The target is a bacterial DUF4160 domain-containing protein: MSPTIFRERGYRFFFFSREESRSHVHVYCGSGEAKFWLEPEIELAKNYHLSRTQLKEIEGIIEAHYHELKSAWQRHFGS

The starting binder is a 124-residue nanobody: QVKLEESGGGSVQTGGSLRLTCAASGRTSSLLIMGWFRQAPGKEREFVSGILVRFGETGYADSVKGRFTISRDNAKNTVDLQMNSLKPEDTAIYYCAAALEPGSQASYKDYDYWGQGTQVTVSS

Predicted structure:
């Protein structure tokens, strides 16, 4: 199960699976998508068609919601 | 404007294997998720497996994890479901599905396109 966690500035933040144990979040905005690691620090993992400006904006949003995202990962997938 | 076609269904004995293929055609560049659902007689359509088209990340229903493997072929625009160690309870019509946007992976109502289905029958 991989519901949208929240939306901000036209970006949709969601989890897809925990087949990879390292916590991460996916981002979607219609024309593109990205994957960011949440541990040990926020780090871009993959990008499809998002600009550098969009990626910086997304990173800022992730920073602002960091504890929320970490808590949601634990609730969604457990430990 | 996306068309999904399943192939590879059939009958096998318990413990056997089958490989399903879903071919996508049309305006496929906008697809975010592709996946497989199944429906047994008298039951609701249930999630089997899904894959993020661009990044290749996969997910599985608990009932098939370790036995089924979803994969994609970028060159042929296909998604396969390798089904090993099949059981009678895997008997169902298997449907390929695709979504344009994020949603509940396991909810069939969040998928935009569907194939016609292919029958898989597992005998004892």

The site centers on target strands carrying aromatic residues (Phe14, His24, His26, Tyr28, Tyr48) and charged ones (Arg12, Glu33, Lys35, Lys46). Beside them lie the N-terminus and a loop from Phe15 to Glu19. The nanobody meets this surface mainly with two of its binding loops, CDR2 and CDR3, with some help from CDR1.

All structures and effects here come from a prediction model rather than measurement, so real binding may differ. Residues are numbered sequentially along each chain, not by an antibody scheme. Each variant is compared with its parent, the best design up to that point.

## Variant 1: positions 50 and 102

Glycine 50 goes to tyrosine and proline 102 to glycine. In CDR2, Gly50 only grazes the target's Phe16. In CDR3, Pro102 rests against the target's Arg12, Phe14 and Tyr28, with a backbone hydrogen bond to Arg12.

The variant ranks far lower, and the model cannot place it reliably. Losing proline's ring may loosen CDR3, or tyrosine may be too bulky, but the two effects cannot be separated.

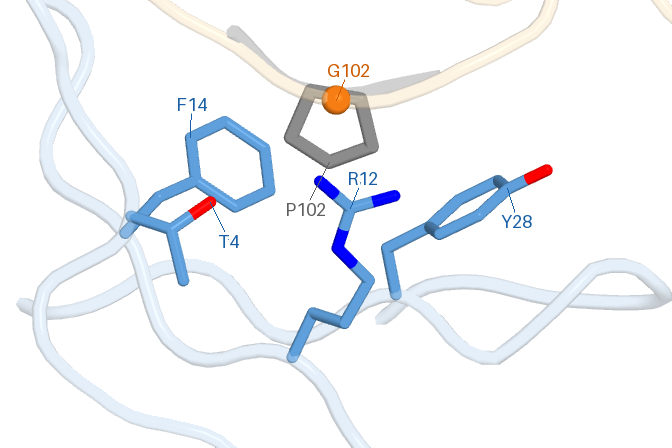
Proline 102 to glycine, laid onto the parent's pose near the target's Arg12, Phe14 and Tyr28, with the old side chain gray, the new one orange and target residues blue. Throughout, dashed lines are the polar contacts of just the one model drawn; the text goes by what most predictions agree on, which may be fewer bonds.

## Variant 2: position 57

Glutamate 57 becomes aspartate. This CDR2 residue forms a salt bridge with the target's Lys35, hydrogen bonds to His24 and His26, and touches Phe16, while lying near the like-charged Glu20.

Predicted binding improves, making this the new parent. Asp57 gives up His24 but keeps the other contacts. The shorter side chain may hold the same charge in place with less flexibility to lose.

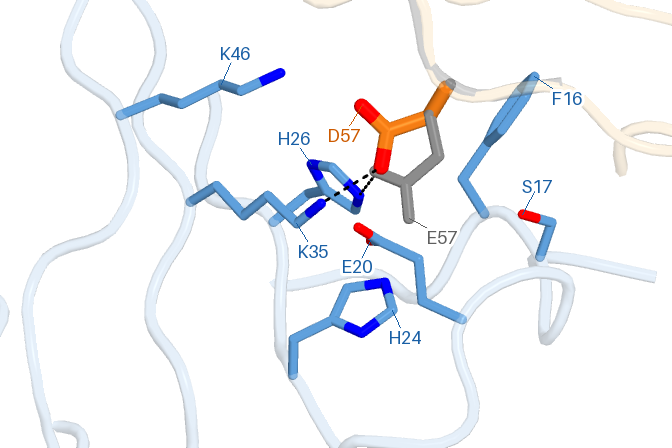
Glutamate 57 to aspartate, with the target's His24, His26 and Lys35.

## Variant 3: positions 50 and 59

Glycine 50 changes to aspartate and glycine 59 to glutamate. Both CDR2 glycines brush the target's Phe16, and Gly59 also skims Ser17 and Glu19.

This pair ranks higher, and both mutations are carried forward. Asp50 leans on Phe16, while Glu59 contacts Phe16 and Ser17 and hydrogen bonds to the backbone of the target's Met1. The binder's Ile33 also reaches Met1, though its Gln105 loses Phe16. Filling space along the target loop probably helps, but neither mutation can take sole credit.

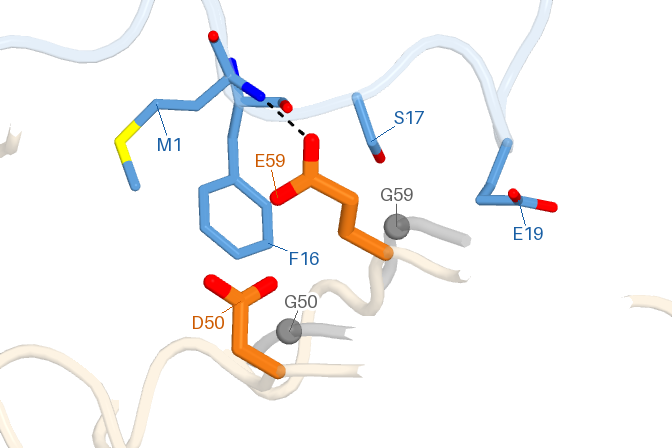
Glycine 59 to glutamate and glycine 50 to aspartate, near the target's Met1, Phe16 and Ser17.

## Variant 4: position 106

Alanine 106, a CDR3 residue in faint contact with the target's Met1, becomes tyrosine.

Predicted binding is reduced. The ring lies against the target's Met1 and Ser2, and these added contacts do not explain the drop.

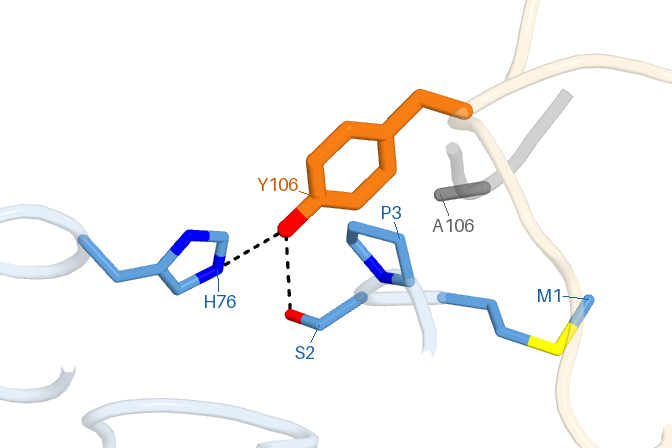
Alanine 106 to tyrosine, beside the target's Met1, Ser2 and Pro3.

## Variant 5: position 54

Arginine 54 goes to histidine. In CDR2, the arginine lies against the target's Glu33 and Tyr48 and hydrogen bonds to the latter.

The ranking hardly moves, so the parent stays. His54 keeps only the packing against Tyr48, suggesting that arginine's other contacts add little here.

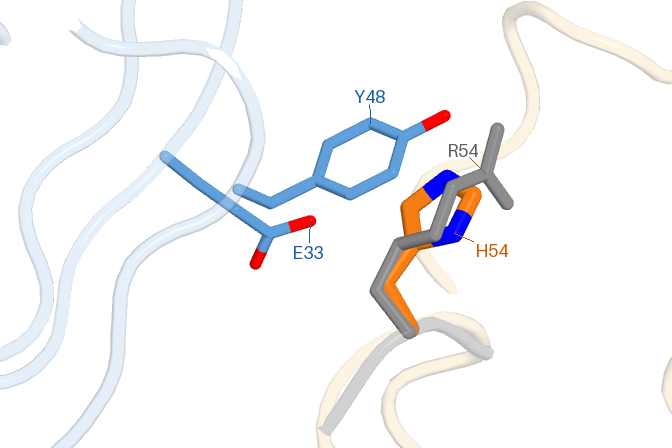
Arginine 54 to histidine, with the target's Glu33 and Tyr48.

## Variant 6: positions 29 and 50

Serine 29 becomes histidine and aspartate 50 becomes proline. Ser29, in CDR1, has no stable contact with the target, while Asp50 touches its Phe16.

Predicted binding is essentially unchanged, and neither mutation is kept. His29 stays clear of the target, and Pro50 still meets Phe16. The binder's Glu59 trades its bond to the target's Met1 backbone for one to Arg18's. A negative charge at 50 appears dispensable.

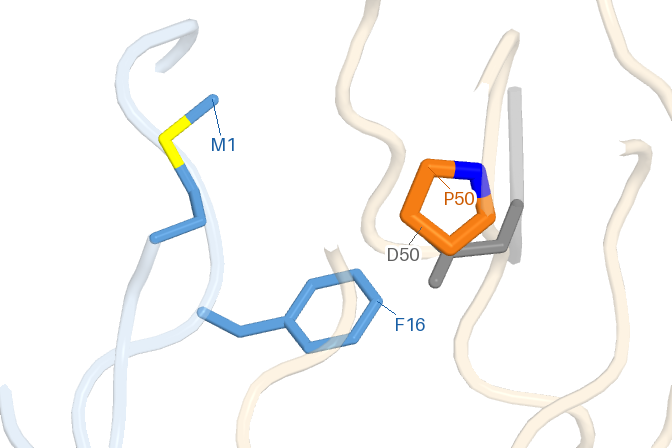
Aspartate 50 to proline, near the target's Met1 and Phe16.

## Variant 7: positions 58 and 103

Threonine 58 changes to glycine and glycine 103 to alanine. Thr58, in CDR2, makes a backbone hydrogen bond to the target's Ser17. Gly103, in CDR3, skims the target's first four residues.

The result ranks far below the parent. The Ser17 bond survives, but the binder's Glu59 no longer packs there, and Ala103 only grazes the target's Ser2 and Pro3. Such small contact changes explain little; adding or removing a glycine may alter the shapes these loops prefer.

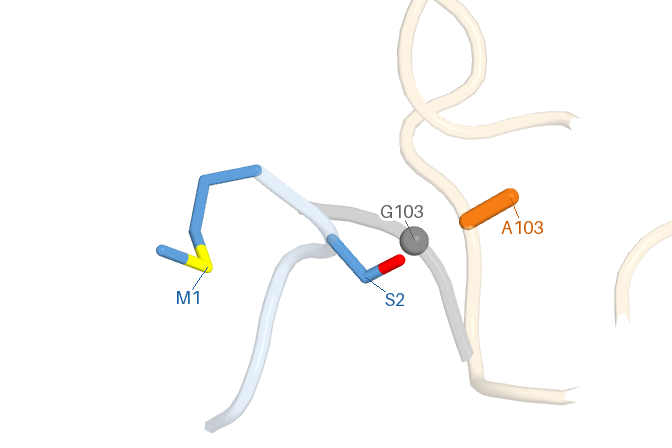
Glycine 103 to alanine, beside the target's Met1 and Ser2.

## Variant 8: position 101

Glutamate 101 goes to proline. This CDR3 residue forms a salt bridge with the target's Arg12 and lies against Tyr28.

Predicted binding falls sharply. Pro101 still touches Tyr28, but the salt bridge is gone, and the binder's Leu32, Leu100 and Pro102 all lose their contacts with that tyrosine. Proline likely distorts the loop as well as removing its charge.

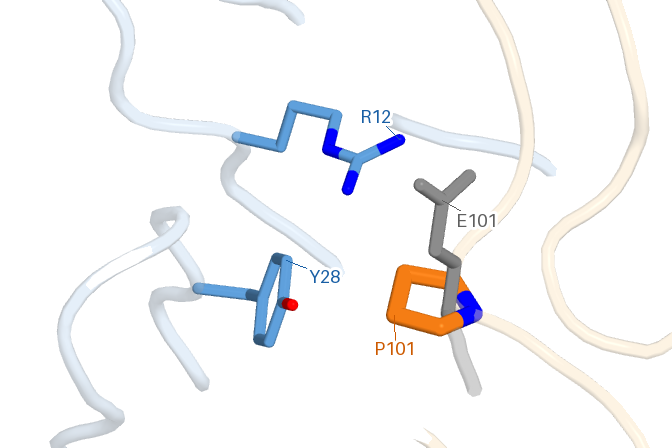
Glutamate 101 to proline, with the target's Arg12 and Tyr28.

## Variant 9: positions 55 and 58

Phenylalanine 55 becomes proline and threonine 58 becomes asparagine. Phe55, in CDR2, nestles between the target's Glu33 to Lys35 and Lys46 to Tyr48, with a backbone hydrogen bond to Lys46. Thr58 bonds to the target's Ser17.

The variant ranks much lower, with no dependable binding pose. Removing the well-packed aromatic ring is a plausible cause, although Asn58 may contribute.

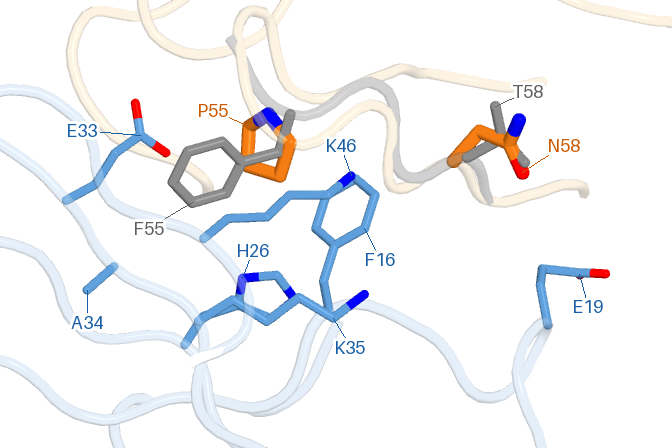
Phenylalanine 55 to proline and threonine 58 to asparagine, laid onto the parent's pose near the target's Phe16, Glu33, Lys35 and Lys46.

## Variant 10: position 32

Leucine 32, which sits in CDR1 against the target's Tyr28, changes to histidine.

Predicted binding is reduced. His32 keeps the Tyr28 contact and adds a hydrogen bond to the target's Glu33, with small shifts elsewhere. That bond may not repay the cost of taking a polar ring away from water.

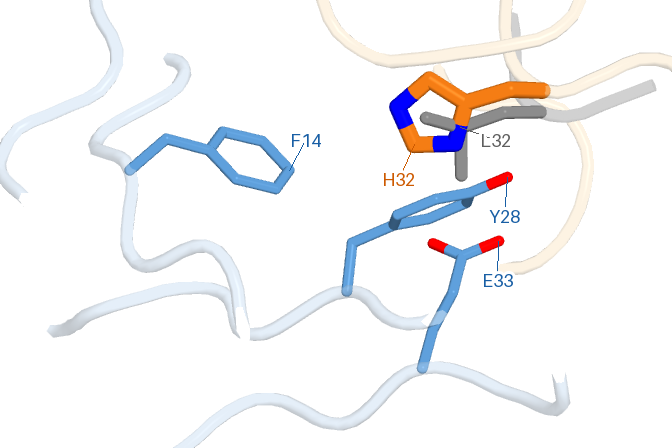
Leucine 32 to histidine, with the target's Phe14, Tyr28 and Glu33.

## Variant 11: position 55

Phenylalanine 55 goes to tryptophan, in the niche lined by the target's Glu33 to Lys35 and Lys46 to Tyr48.

It ranks far lower. Trp55 gains a hydrogen bond to Glu33 but loses Ala34, Lys35 and the backbone bond to Lys46. The larger ring seems unable to settle as deeply as phenylalanine.

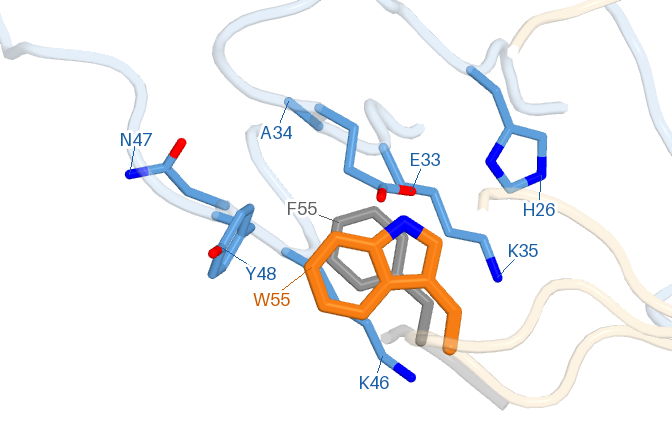
Phenylalanine 55 to tryptophan, among the target's Glu33, Ala34, Lys35, Lys46, Asn47 and Tyr48.

## Variant 12: positions 50 and 106

Aspartate 50 returns to glycine, and alanine 106 becomes tyrosine. Asp50 rests on the target's Phe16, and Ala106 just reaches its Met1.

Predicted binding improves, and this variant becomes the parent. Gly50 grazes Phe16, while Tyr106 now lightly touches the target's Phe16, Arg18 and His76. The binder's Glu59 packs against Arg18, forming a salt bridge and a hydrogen bond to its backbone, though Asp57 loses Phe16.

The same tyrosine ranked lower with Asp50 present, so glycine may leave room for a better arrangement. The return to glycine is not tested alone, leaving each mutation's share uncertain.

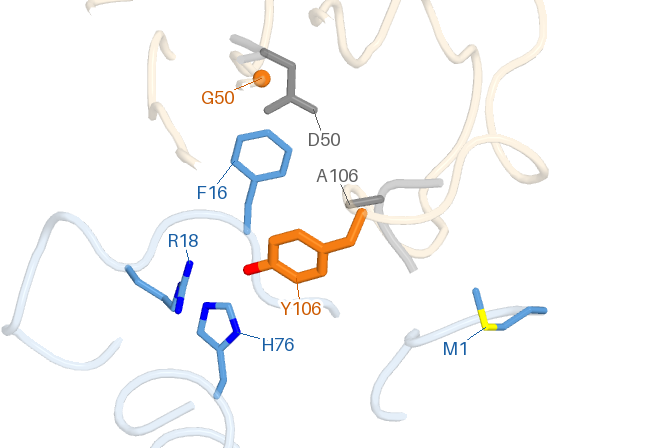
Alanine 106 to tyrosine and aspartate 50 to glycine, near the target's Phe16, Arg18 and His76.

## Variant 13: position 107

Serine 107, a CDR3 residue with no lasting target contact, changes to leucine.

The two designs rank about level, and serine stays. Leucine finds no steady contact either, which likely explains the indifference.

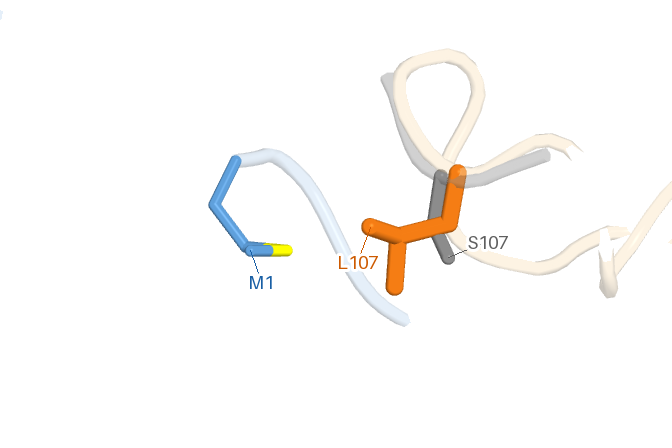
Serine 107 to leucine, with the target's Met1.

## Variant 14: position 100

Leucine 100 becomes arginine. This CDR3 residue hydrogen bonds through its backbone to the target's Tyr28.

Predicted binding is much the same, so leucine remains. Arg100 makes the same bond, suggesting that the main chain does the work here.

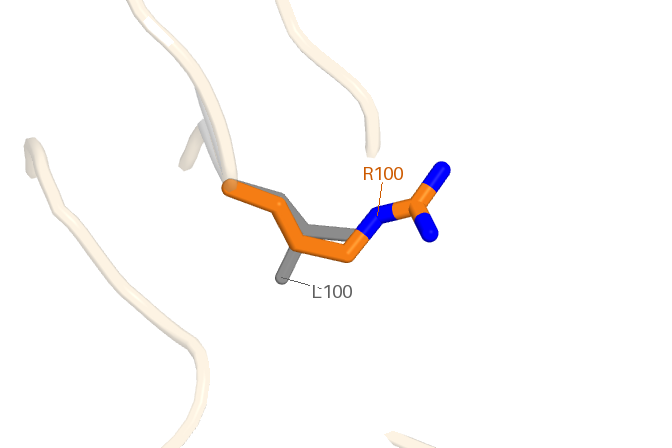
Leucine 100 to arginine, with no target residue close enough to draw.

## Variant 15: position 52

Leucine 52, in CDR2 against the target's Phe16 and His26, goes to glutamate.

Predicted binding is greatly reduced. Glu52 keeps Phe16, loses His26 and lies near the target's Glu33. The binder's Leu100 also loses its bond to Tyr28. Putting a negative charge among aromatic rings and beside another acid is probably costly.

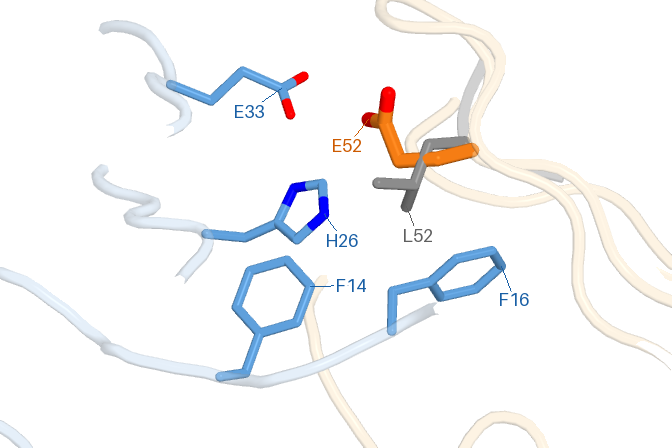
Leucine 52 to glutamate, with the target's Phe14, Phe16, His26 and Glu33.

## Variant 16: positions 57 and 104

Aspartate 57 changes to asparagine and serine 104 to valine. Asp57 pairs with the target's His26 and Lys35, while Ser104, in CDR3, touches its Pro3.

This combination ranks far lower. Val104 retains Pro3, but Asn57 abandons both partners for a hydrogen bond to the target's Glu20. The binder's Glu59 also loses its packing and backbone bond at Arg18. The missing charge at 57 is the likelier cause, though valine cannot be cleared.

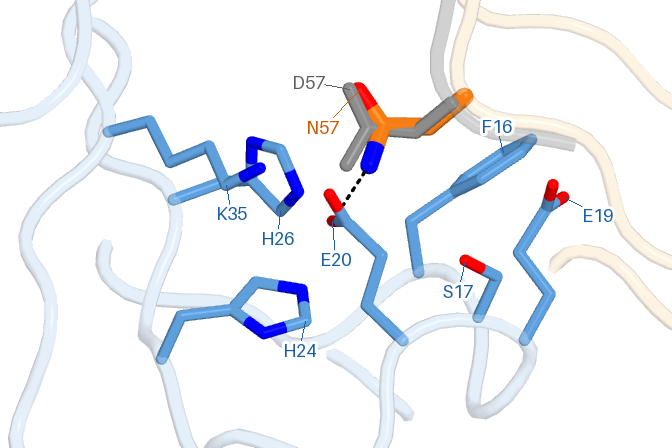
Aspartate 57 to asparagine, near the target's Glu20, His26 and Lys35.

## Variant 17: positions 57 and 102

Aspartate 57 becomes isoleucine and proline 102 becomes glutamine. Asp57 holds the target's His26 and Lys35, and Pro102 sits on its Arg12, Phe14 and Tyr28.

Predicted binding drops steeply. The pose shifts, taking Ile57 to the target's Glu33, Ala34 and Tyr48, while Gln102 merely brushes Met1 and Arg12. The binder's Phe55 loses its Lys35 contact and its backbone bond to Lys46. Either mutation could have unseated the nanobody.

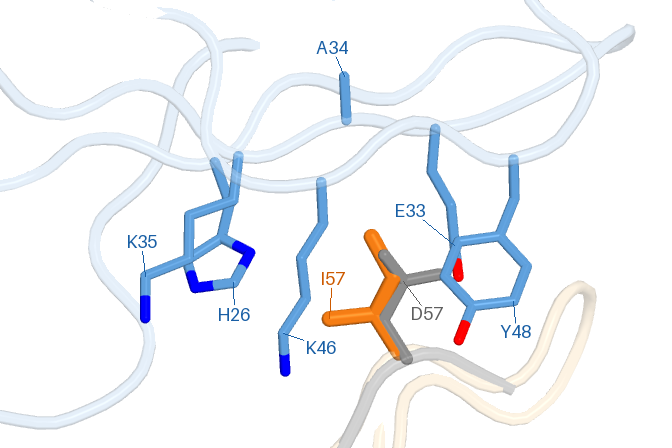
Aspartate 57 to isoleucine, with the parent laid onto the new pose near the target's Glu33, Ala34, Lys35 and Tyr48.

## Variant 18: positions 54 and 102

Arginine 54 goes to tyrosine and proline 102 to methionine. In this parent, Arg54 forms a salt bridge with the target's Glu33 and touches Tyr48. Pro102 contacts the target's Arg12, Phe14 and Tyr28.

The variant ranks far lower. Tyr54 packs and hydrogen bonds with Tyr48 but loses Glu33. Met102 reaches Phe14, Phe16 and Tyr28 but lets go of Arg12, and its backbone bonds to Tyr28 while that of the binder's Leu100 no longer does. Since histidine was tolerated at 54 in an earlier parent, suspicion leans toward the loss of proline.

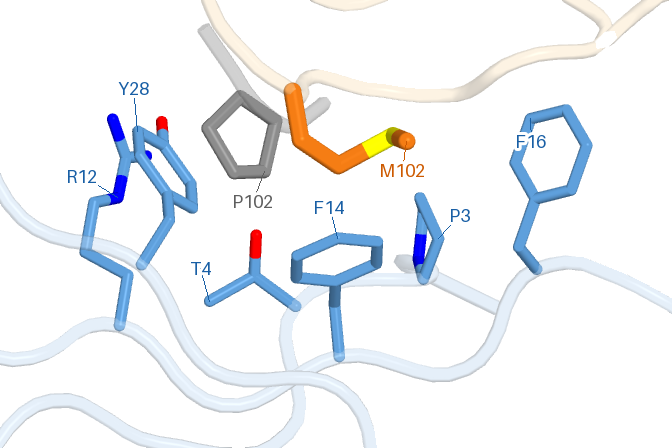
Proline 102 to methionine, with the target's Arg12, Phe14, Phe16 and Tyr28.

## The final design

The best design is variant 12: QVKLEESGGGSVQTGGSLRLTCAASGRTSSLLIMGWFRQAPGKEREFVSGILVRFGDTEYADSVKGRFTISRDNAKNTVDLQMNSLKPEDTAIYYCAAALEPGSQYSYKDYDYWGQGTQVTVSS

It carries glutamate 57 to aspartate, glycine 59 to glutamate and alanine 106 to tyrosine. It ranks far higher than the start, and its interface is predicted with confidence.

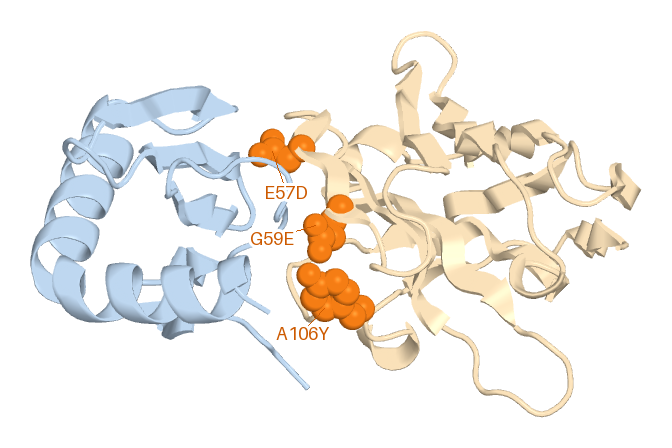
The final complex, with the target pale blue, the binder pale orange and side chains that differ from the start as orange spheres.

## What this target wants

In CDR2, the predictions favor phenylalanine at 55, sized for the niche by the target's Lys35 and Tyr48, and a short acid at 57 facing His26 and Lys35. They also favor nonpolar leucines at 52, against the target's Phe16 and His26, and at 32 in CDR1, against Tyr28.

In CDR3, they favor glutamate at 101 for the target's Arg12, followed by proline at 102. Every variant lacking that proline ranks far lower, though each carries a second mutation. The same caveat applies to threonine at 58.

Along the target's loop, the favored arrangement has Glu59 engaging Arg18, with Gly50 and Tyr106 together. The nanobody's framework adds salt bridges, from Asp62 to the target's Arg18 and from Lys65 to its Glu19. Binder positions 29, 54, 100 and 107 look more forgiving.

The predictions argue against an acid at 52, a larger ring at 55, histidine at 32 and proline at 101. They also caution against removing the charge at 57 or giving up established contacts for a new hydrogen bond.